This site asks a binder to handle charge and nonpolar surface side by side. It lies on the enamine deaminase RidA from Actinomycetota, a member of the YjgF/YER057c/UK114 family, where an arginine-rich helical stretch adjoins a hydrophobic strand and a proline-rich loop. The binder is a nanobody. Every structure and every stated effect on binding is a computational prediction, not an experimental measurement.

Target sequence: MEPADLPPSPHTLVNPPELGPTPGFSHAVVPAPGRAVHLAGQIASGPGGTLVARDLPDQFGVALDNVVTALRACGGAPEHLVSLTIYTTDVPGYRSAAREIGRAYRARLGRHYPAMALLGVTDLFEPGALVELVGAAVIPDSGPGGTSA

Starting nanobody: EVQLVESGGGLVQPGGSLRLSCAASGFTSSNYVMAWFRQAPGKEREGVSGIYIVDGSAYYADSVKGRFTISSDNAKNTVYLQMNSLRPEDTAVYYCARGPIPYVYDLDPEDFPYWGKGTLVTVSS

The predicted pose of the binder on its target:
Amino acid sequence: MEPADLPPSPHTLVNPPELGPTPGFSHAVVPAPGRAVHLAGQIASGPGGTLVARDLPDQFGVALDNVVTALRACGGAPEHLVSLTIYTTDVPGYRSAAREIGRAYRARLGRHYPAMALLGVTDLFEPGALVELVGAAVIPDSGPGGTSA
Amino acid sequence: EVQLVESGGGLVQPGGSLRLSCAASGFTSSNYVMAWFRQAPGKEREGVSGIYIVDGSAYYADSVKGRFTISSDNAKNTVYLQMNSLRPEDTAVYYCARGPIPYVYDLDPEDFPYWGKGTLVTVSS
């Protein structure tokens, strides 16, 4: 899977050195002026509403596709994400699959690293779901493609 | 003073085995990733394997899965890379690295602030 080649984010990614290196996330994001988009949690469900992947890295990829799909339906793009929260039922499995998950991430978001958290949870609502992604974005008000008349 | 010191490199025939060690000293945190990278002549440095020290979870490049095993001895602050079924394409300088815990990860050298000097592995008849 090839990494996505996204335009630069319109948002300001803020990473104070005193908080240390930020591999795969930003400490803060200051959004450009725009429309706030609050995305529902996404799991690896297909168009029929059933899970379409079994292992954690494949579920992560499908869930992230669903985040991007919902954002594009609002007129946004992946570089407009300001936050992404990762919930998993299997933190050790996530760590063991870190390389595959990183490839799935970069294929869709490139090196756009919004404000992020990764949390273990006891269970997710949908049986068989191993990961759920909750995103938020700001679609900028101005720019060449920002006009909707 | 922080240090990572690799050892165990050498010359080995195809199909052979080697065990690399990386001793870490001068670090105050126990919540980190240790990784092995390698660089063949004329190539970019590439990730080989990593291990989360907190729980021993390990991950591998596709090219080494099933042949290489990463492990740690936290009492000695040392990680190991057991390399079996070695091939000529495994010939490289192997580097130990230490970095913070990522949320999304792809064994990117830019995410690792601490590096060893490397140990040479040559797989040749």

Numbering runs sequentially along each chain and follows no antibody scheme. Every mutation is in the nanobody, and each round is compared with the parent, the best design up to that point.

Round 1 makes p.Tyr52Gln in CDR2, where the tyrosine rests against target Arg95 and Ala98. The variant ranks worse, and the starting design remains the parent. The model gives no reliable placement for the glutamine, so it is only a guess that the broad ring supplies support that a flexible amide cannot.

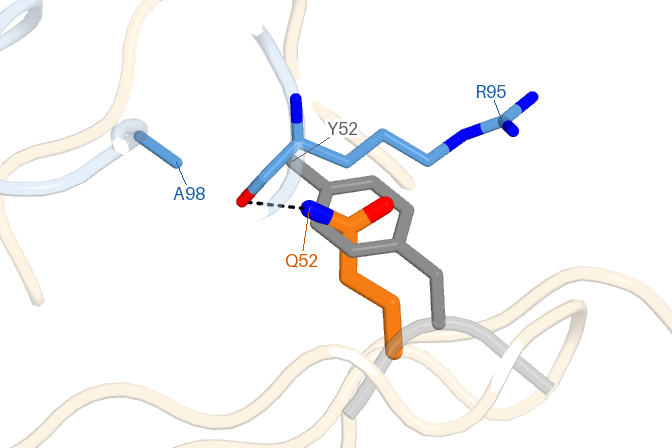
The p.Tyr52Gln site beside target Arg95 and Ala98, with the old side chain in gray, the new one in orange and target residues in blue. The close-ups each come from a single predicted structure, whose polar contacts are dashed; the text counts only contacts that most of the models share.

Round 2 combines p.Tyr59Phe in CDR2 with p.Pro102Ala in CDR3. The tyrosine touches target Ala98, and the proline only grazes target Pro23. The pair is predicted to bind much more tightly and becomes the parent. Phe59 now reaches target Arg99 as well as Ala98, and Ala102 settles against Pro23. Binder Tyr52 and Tyr105 lose contact with Ala98, and the latter also gives up a backbone hydrogen bond to target Gly102. Closer nonpolar contact may outweigh these losses, but this round cannot divide the credit.

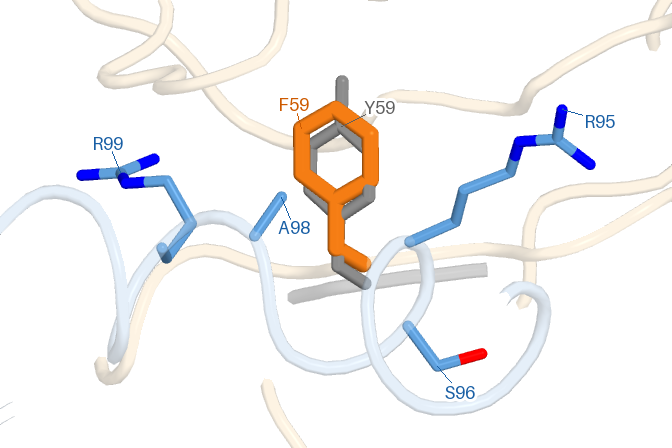
The p.Tyr59Phe site with target Arg95, Ser96, Ala98 and Arg99.

Round 3 tries p.Tyr103Arg in CDR3. The tyrosine lies against target Phe25, Met116, Ala117 and Leu118, with a backbone hydrogen bond to target Tyr94. The change is computed to be unfavorable and is dropped. Arginine keeps these contacts and adds a hydrogen bond to the Met116 backbone, which probably fails to repay the cost of putting a charge among hydrophobic residues.

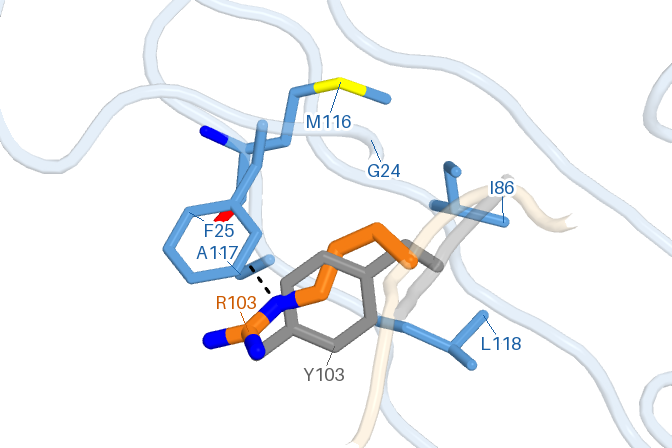
The p.Tyr103Arg site with target Phe25, Met116, Ala117 and Leu118.

In round 4, p.Asp106Asn neutralizes a CDR3 aspartate that forms salt bridges with target Arg106 and Arg111. This design ranks better and takes over as parent. The asparagine lies against target Gly102 and Arg106, without the ion pairs. A plausible explanation is that an amide is cheaper to strip of water than a carboxylate, so even nearby arginines do not guarantee that an acid pays its way.

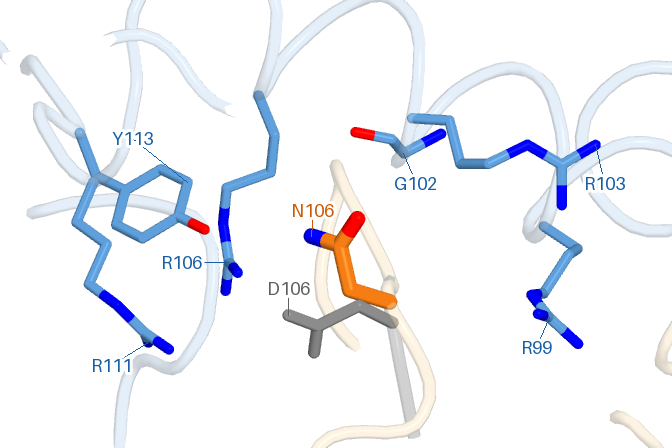
The p.Asp106Asn site with target Gly102, Arg106, Arg111 and Tyr113.

Round 5 applies p.Tyr103Arg to the new parent, again replacing the ring that meets target Phe25 and the Met116 to Leu118 strand. The mutation is predicted to destabilize the complex severely and is discarded. The hydrogen bond to the Met116 backbone reappears, but contact with Ala117 goes. Binder Val104 also loses target Tyr113, and binder Asn106 loses target Arg106, suggesting that a poor fit here disturbs the neighboring loop.

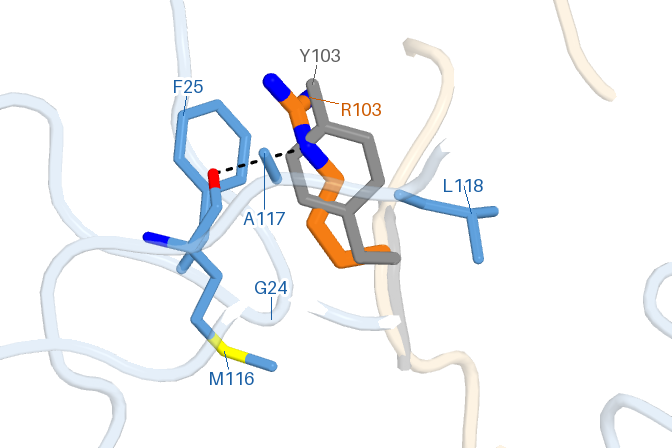
The p.Tyr103Arg site with target Gly24, Phe25, Met116 and Leu118.

Round 6 introduces p.Ala102Thr, where the alanine touches target Pro23. Predicted binding is essentially unchanged, and the parent keeps alanine. Threonine adds contact with target Gly24 and a hydrogen bond to its backbone, while binder Phe59 picks up target Ser96. The new bond may simply replace one that water would otherwise provide.

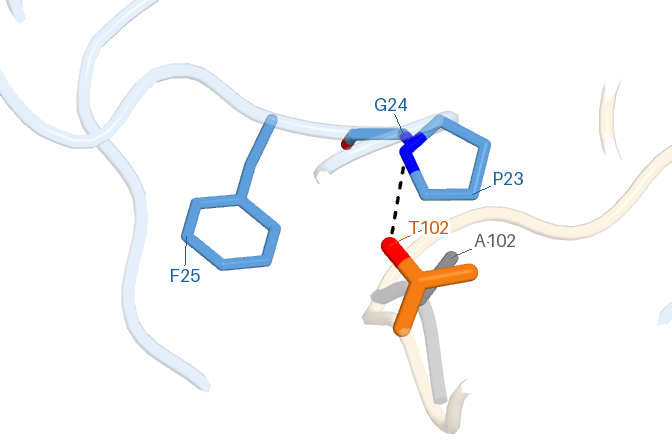
The p.Ala102Thr site with target Pro23, Gly24 and Phe25.

Round 7 pairs p.Asp55Ser in CDR2 with p.Val104Pro in CDR3. The aspartate forms a salt bridge with target Arg95, and the valine nestles against target Tyr105 and Tyr113. Together they rank far worse, and neither is kept. Neither new residue can be placed with confidence. Serine cannot form the ion pair, and proline restricts the backbone and removes its amide hydrogen, so either could be responsible.

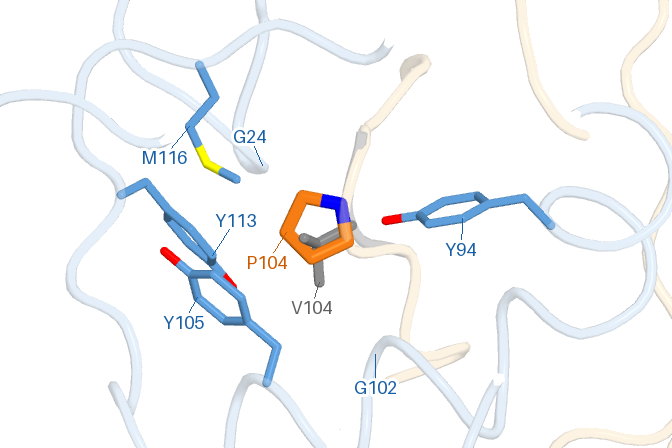
The p.Val104Pro site with target Gly24, Tyr105, Tyr113 and Met116.

Round 8 tests p.Asp111Tyr at a CDR3 position that touches target Pro23. The variant is predicted to bind more weakly, so the aspartate stays. Tyrosine still meets Pro23, and binder Phe59 gains target Ser96, but binder Asn106 leaves target Gly102 and binder Asp108 loses its salt bridge to target Arg106. The larger ring may shift the loop without finding a new partner of its own.

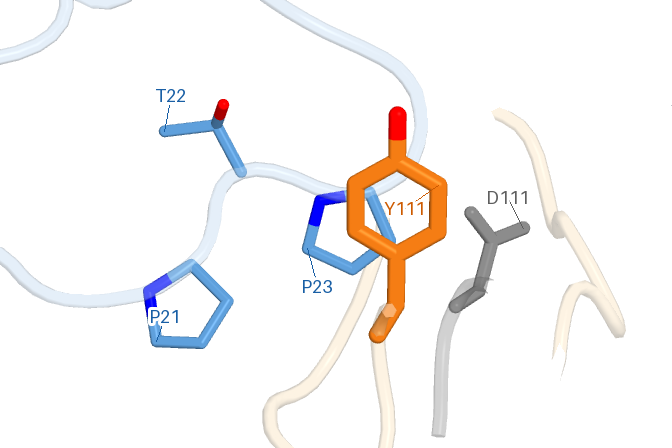
The p.Asp111Tyr site with target Pro21, Thr22 and Pro23.

Round 9 makes p.Phe59Tyr, restoring the hydroxyl to a ring that covers target Ala98 and Arg99. This is computed to be strongly unfavorable, and phenylalanine is retained. Tyrosine holds Ala98 but loses Arg99; elsewhere, binder Val104 gains target Gly24 and binder Asn106 loses target Gly102. The hydroxyl probably keeps the ring from seating against the helix. Because binder Ala102 is still present, this reversal points to Phe59 as a major contributor in round 2.

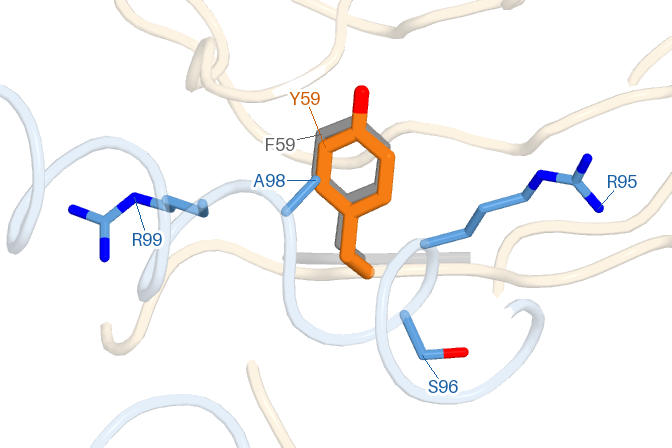
The p.Phe59Tyr site with target Arg95, Ser96, Ala98 and Arg99.

In round 10, p.Leu107Asp replaces a CDR3 leucine that leans on target Arg99. The mutation is predicted to be advantageous and is carried forward. Aspartate keeps the contact and adds a salt bridge to Arg99, the likely source of the gain. Binder Tyr60 also forms a backbone hydrogen bond with Arg99, and binder Val104 and Tyr105 regain target Gly24 and Ala98, respectively. In exchange, binder Asn106 leaves target Gly102 and binder Asp108 parts from target Arg106.

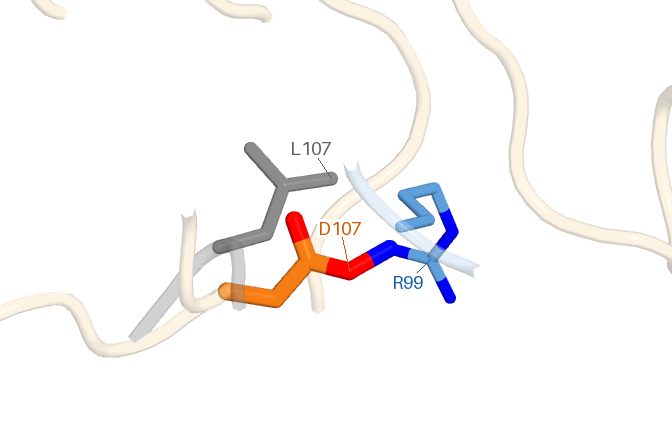
The p.Leu107Asp site with target Arg99.

Round 11 changes adjacent CDR2 residues with p.Ala58Thr and p.Phe59Ile. The alanine only brushes target Ser96, while the phenylalanine spans Ser96, Ala98 and Arg99. The combination is predicted to be highly damaging, and the parent stands. Threonine adds no real contact, and isoleucine loses Ser96. Hydrogen bonds from binder Ser57 to the target Pro92 backbone and from binder Asn106 to target Tyr113 also disappear. A branched chain may be a poor substitute for the flat ring, though the threonine could share the blame.

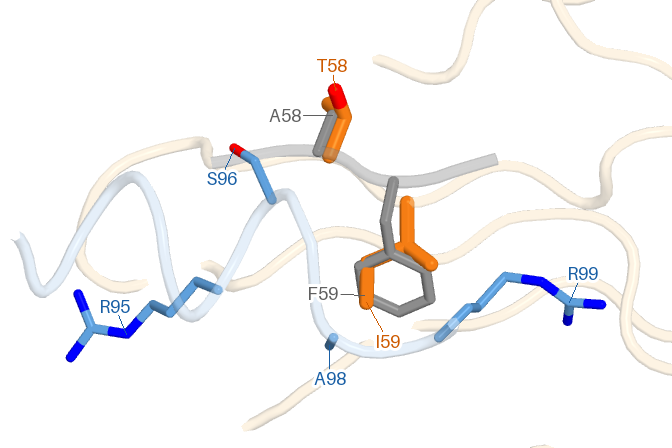
The p.Ala58Thr and p.Phe59Ile sites with target Arg95, Ser96, Ala98 and Arg99.

Round 12 makes p.Asp55Asn, altering the residue that pairs with target Arg95. Binding is predicted to be weaker, and the change is not kept. Asparagine still touches Arg95 but cannot form the salt bridge. Since its shape is nearly the same, the charge appears to matter here, in contrast to the same substitution at binder position 106.

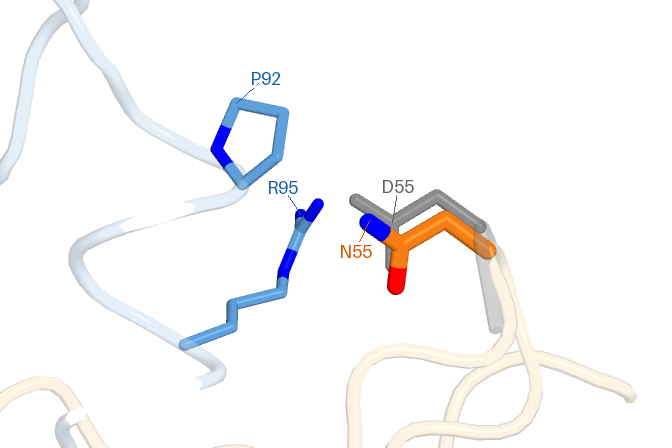
The p.Asp55Asn site with target Pro92 and Arg95.

Round 13 tries p.Tyr105Phe in CDR3. This tyrosine lies over target Ala98 and Arg99 and makes a backbone hydrogen bond with target Arg106. The mutation is predicted to be tolerated, with no clear gain, so the parent is unchanged. Phenylalanine preserves all these interactions, implying that the hydroxyl contributes little.

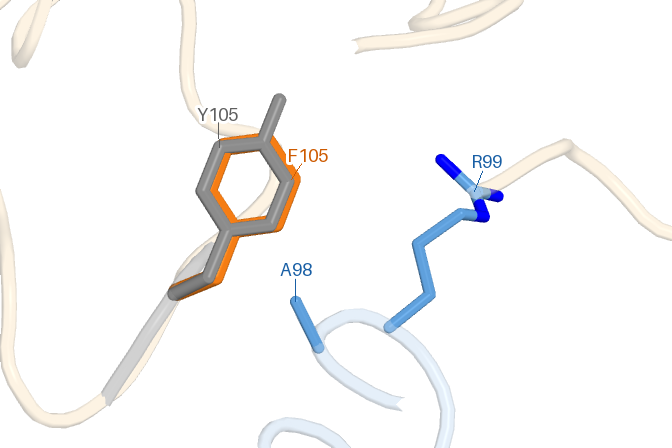
The p.Tyr105Phe site with target Ala98 and Arg99.

Round 14 combines p.Asn106Trp and p.Asp111Val in CDR3. The asparagine now hydrogen-bonds to target Arg106 and Tyr113, and the aspartate touches target Pro23. The design ranks much worse and is set aside. Tryptophan abandons both partners for target Ala98, while valine stays on Pro23. Binder Glu110 gains a salt bridge to target Arg111, but binder Ser57 loses its bond to target Pro92. The indole may be too bulky for this polar spot, although its effect cannot be separated from the valine's.

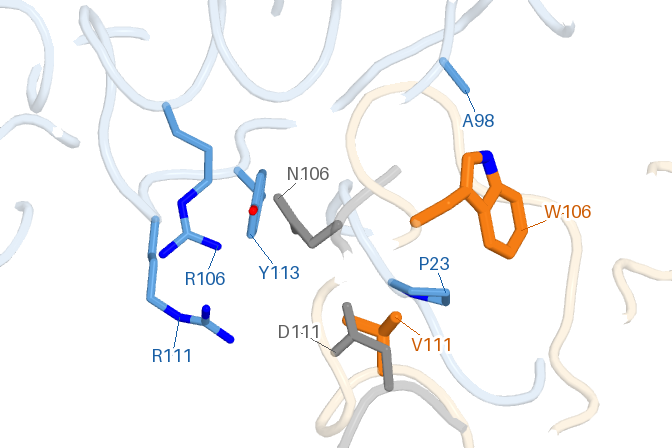
The p.Asn106Trp and p.Asp111Val sites with target Pro23, Ala98, Arg106 and Tyr113.

In round 15, p.Ser57Gly removes a CDR2 side chain that touches target Arg95 and hydrogen-bonds to the target Pro92 backbone. It is predicted to destabilize the complex, so serine stays. Glycine makes only glancing contact with target Ser96, and binder Val104 loses target Gly24. The missing hydrogen bond and a looser backbone could both contribute.

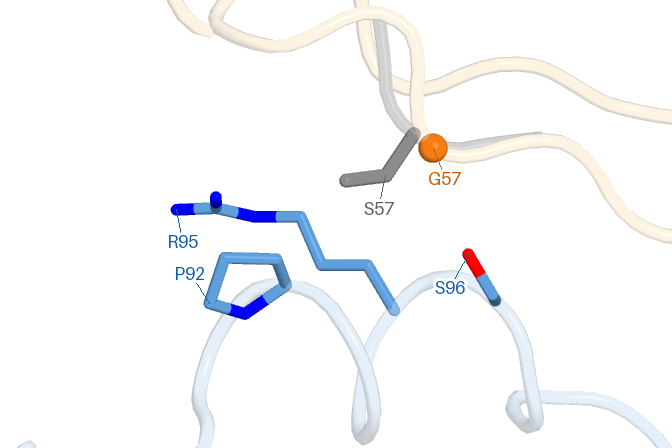
The p.Ser57Gly site with target Pro92, Arg95 and Ser96.

Round 16 makes p.Tyr103Phe, at the ring that contacts target Phe25, Met116, Ala117 and Leu118. The variant ranks about level with the parent and does not replace it. Phenylalanine keeps those contacts and the backbone hydrogen bond to target Tyr94, though binder Val104 slips from target Gly24. Taken with the arginine results, this suggests that the patch needs a neutral ring and is indifferent to the hydroxyl.

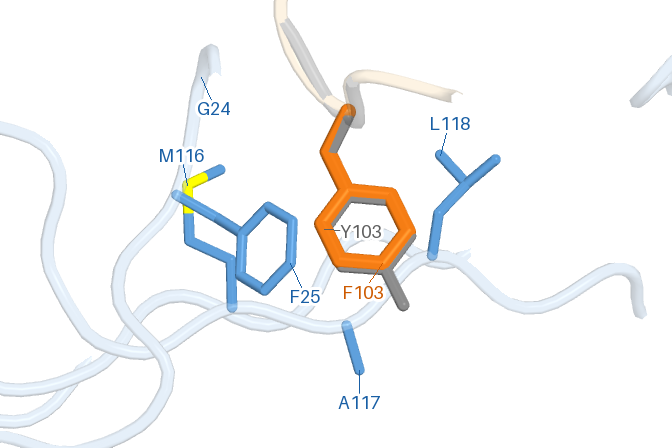
The p.Tyr103Phe site with target Phe25, Met116, Ala117 and Leu118.

The best design overall is the one from round 10, carrying p.Tyr59Phe, p.Pro102Ala, p.Asp106Asn and p.Leu107Asp. It is predicted to bind far more tightly than the starting nanobody, and its interface is modelled with confidence.

Final nanobody: EVQLVESGGGLVQPGGSLRLSCAASGFTSSNYVMAWFRQAPGKEREGVSGIYIVDGSAFYADSVKGRFTISSDNAKNTVYLQMNSLRPEDTAVYYCARGPIAYVYNDDPEDFPYWGKGTLVTVSS

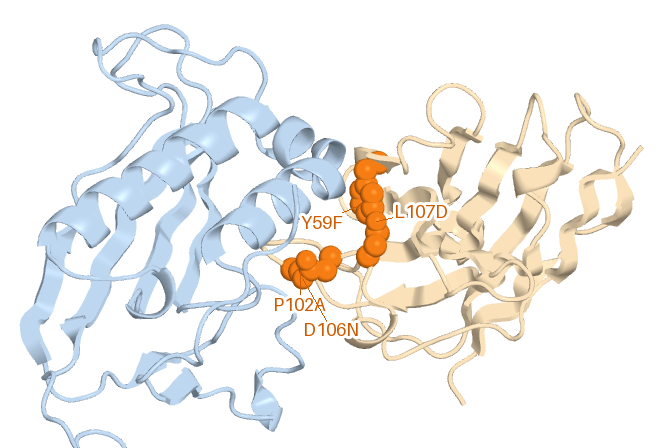
The whole final complex, with the target in pale blue, the binder in pale orange and side chains that differ from the start as orange spheres.

Against this target, the predictions favor aromatic rings supported by selectively placed polar groups. Binder position 59 prefers phenylalanine against target Ala98 and Arg99. Position 103, facing target Phe25 and the hydrophobic strand, accepts tyrosine or phenylalanine, as does position 105 on the helix. Tyr52 is worth keeping in the binder, and alanine or threonine serves at 102. Acids are favored at binder positions 55 and 107, opposite target Arg95 and Arg99, whereas 106 does better with a neutral amide near target Arg106 and Tyr113. Binder Ser57 is favored for its hydrogen bond to the target backbone.

The predictions argue against a hydroxyl on the ring at binder position 59, arginine at 103, tyrosine at 111, glutamine at 52, and removing either the charge at 55 or the side chain at 57. Isoleucine at 59, proline at 104 and tryptophan at 106 also call for caution, though each appears only alongside another mutation.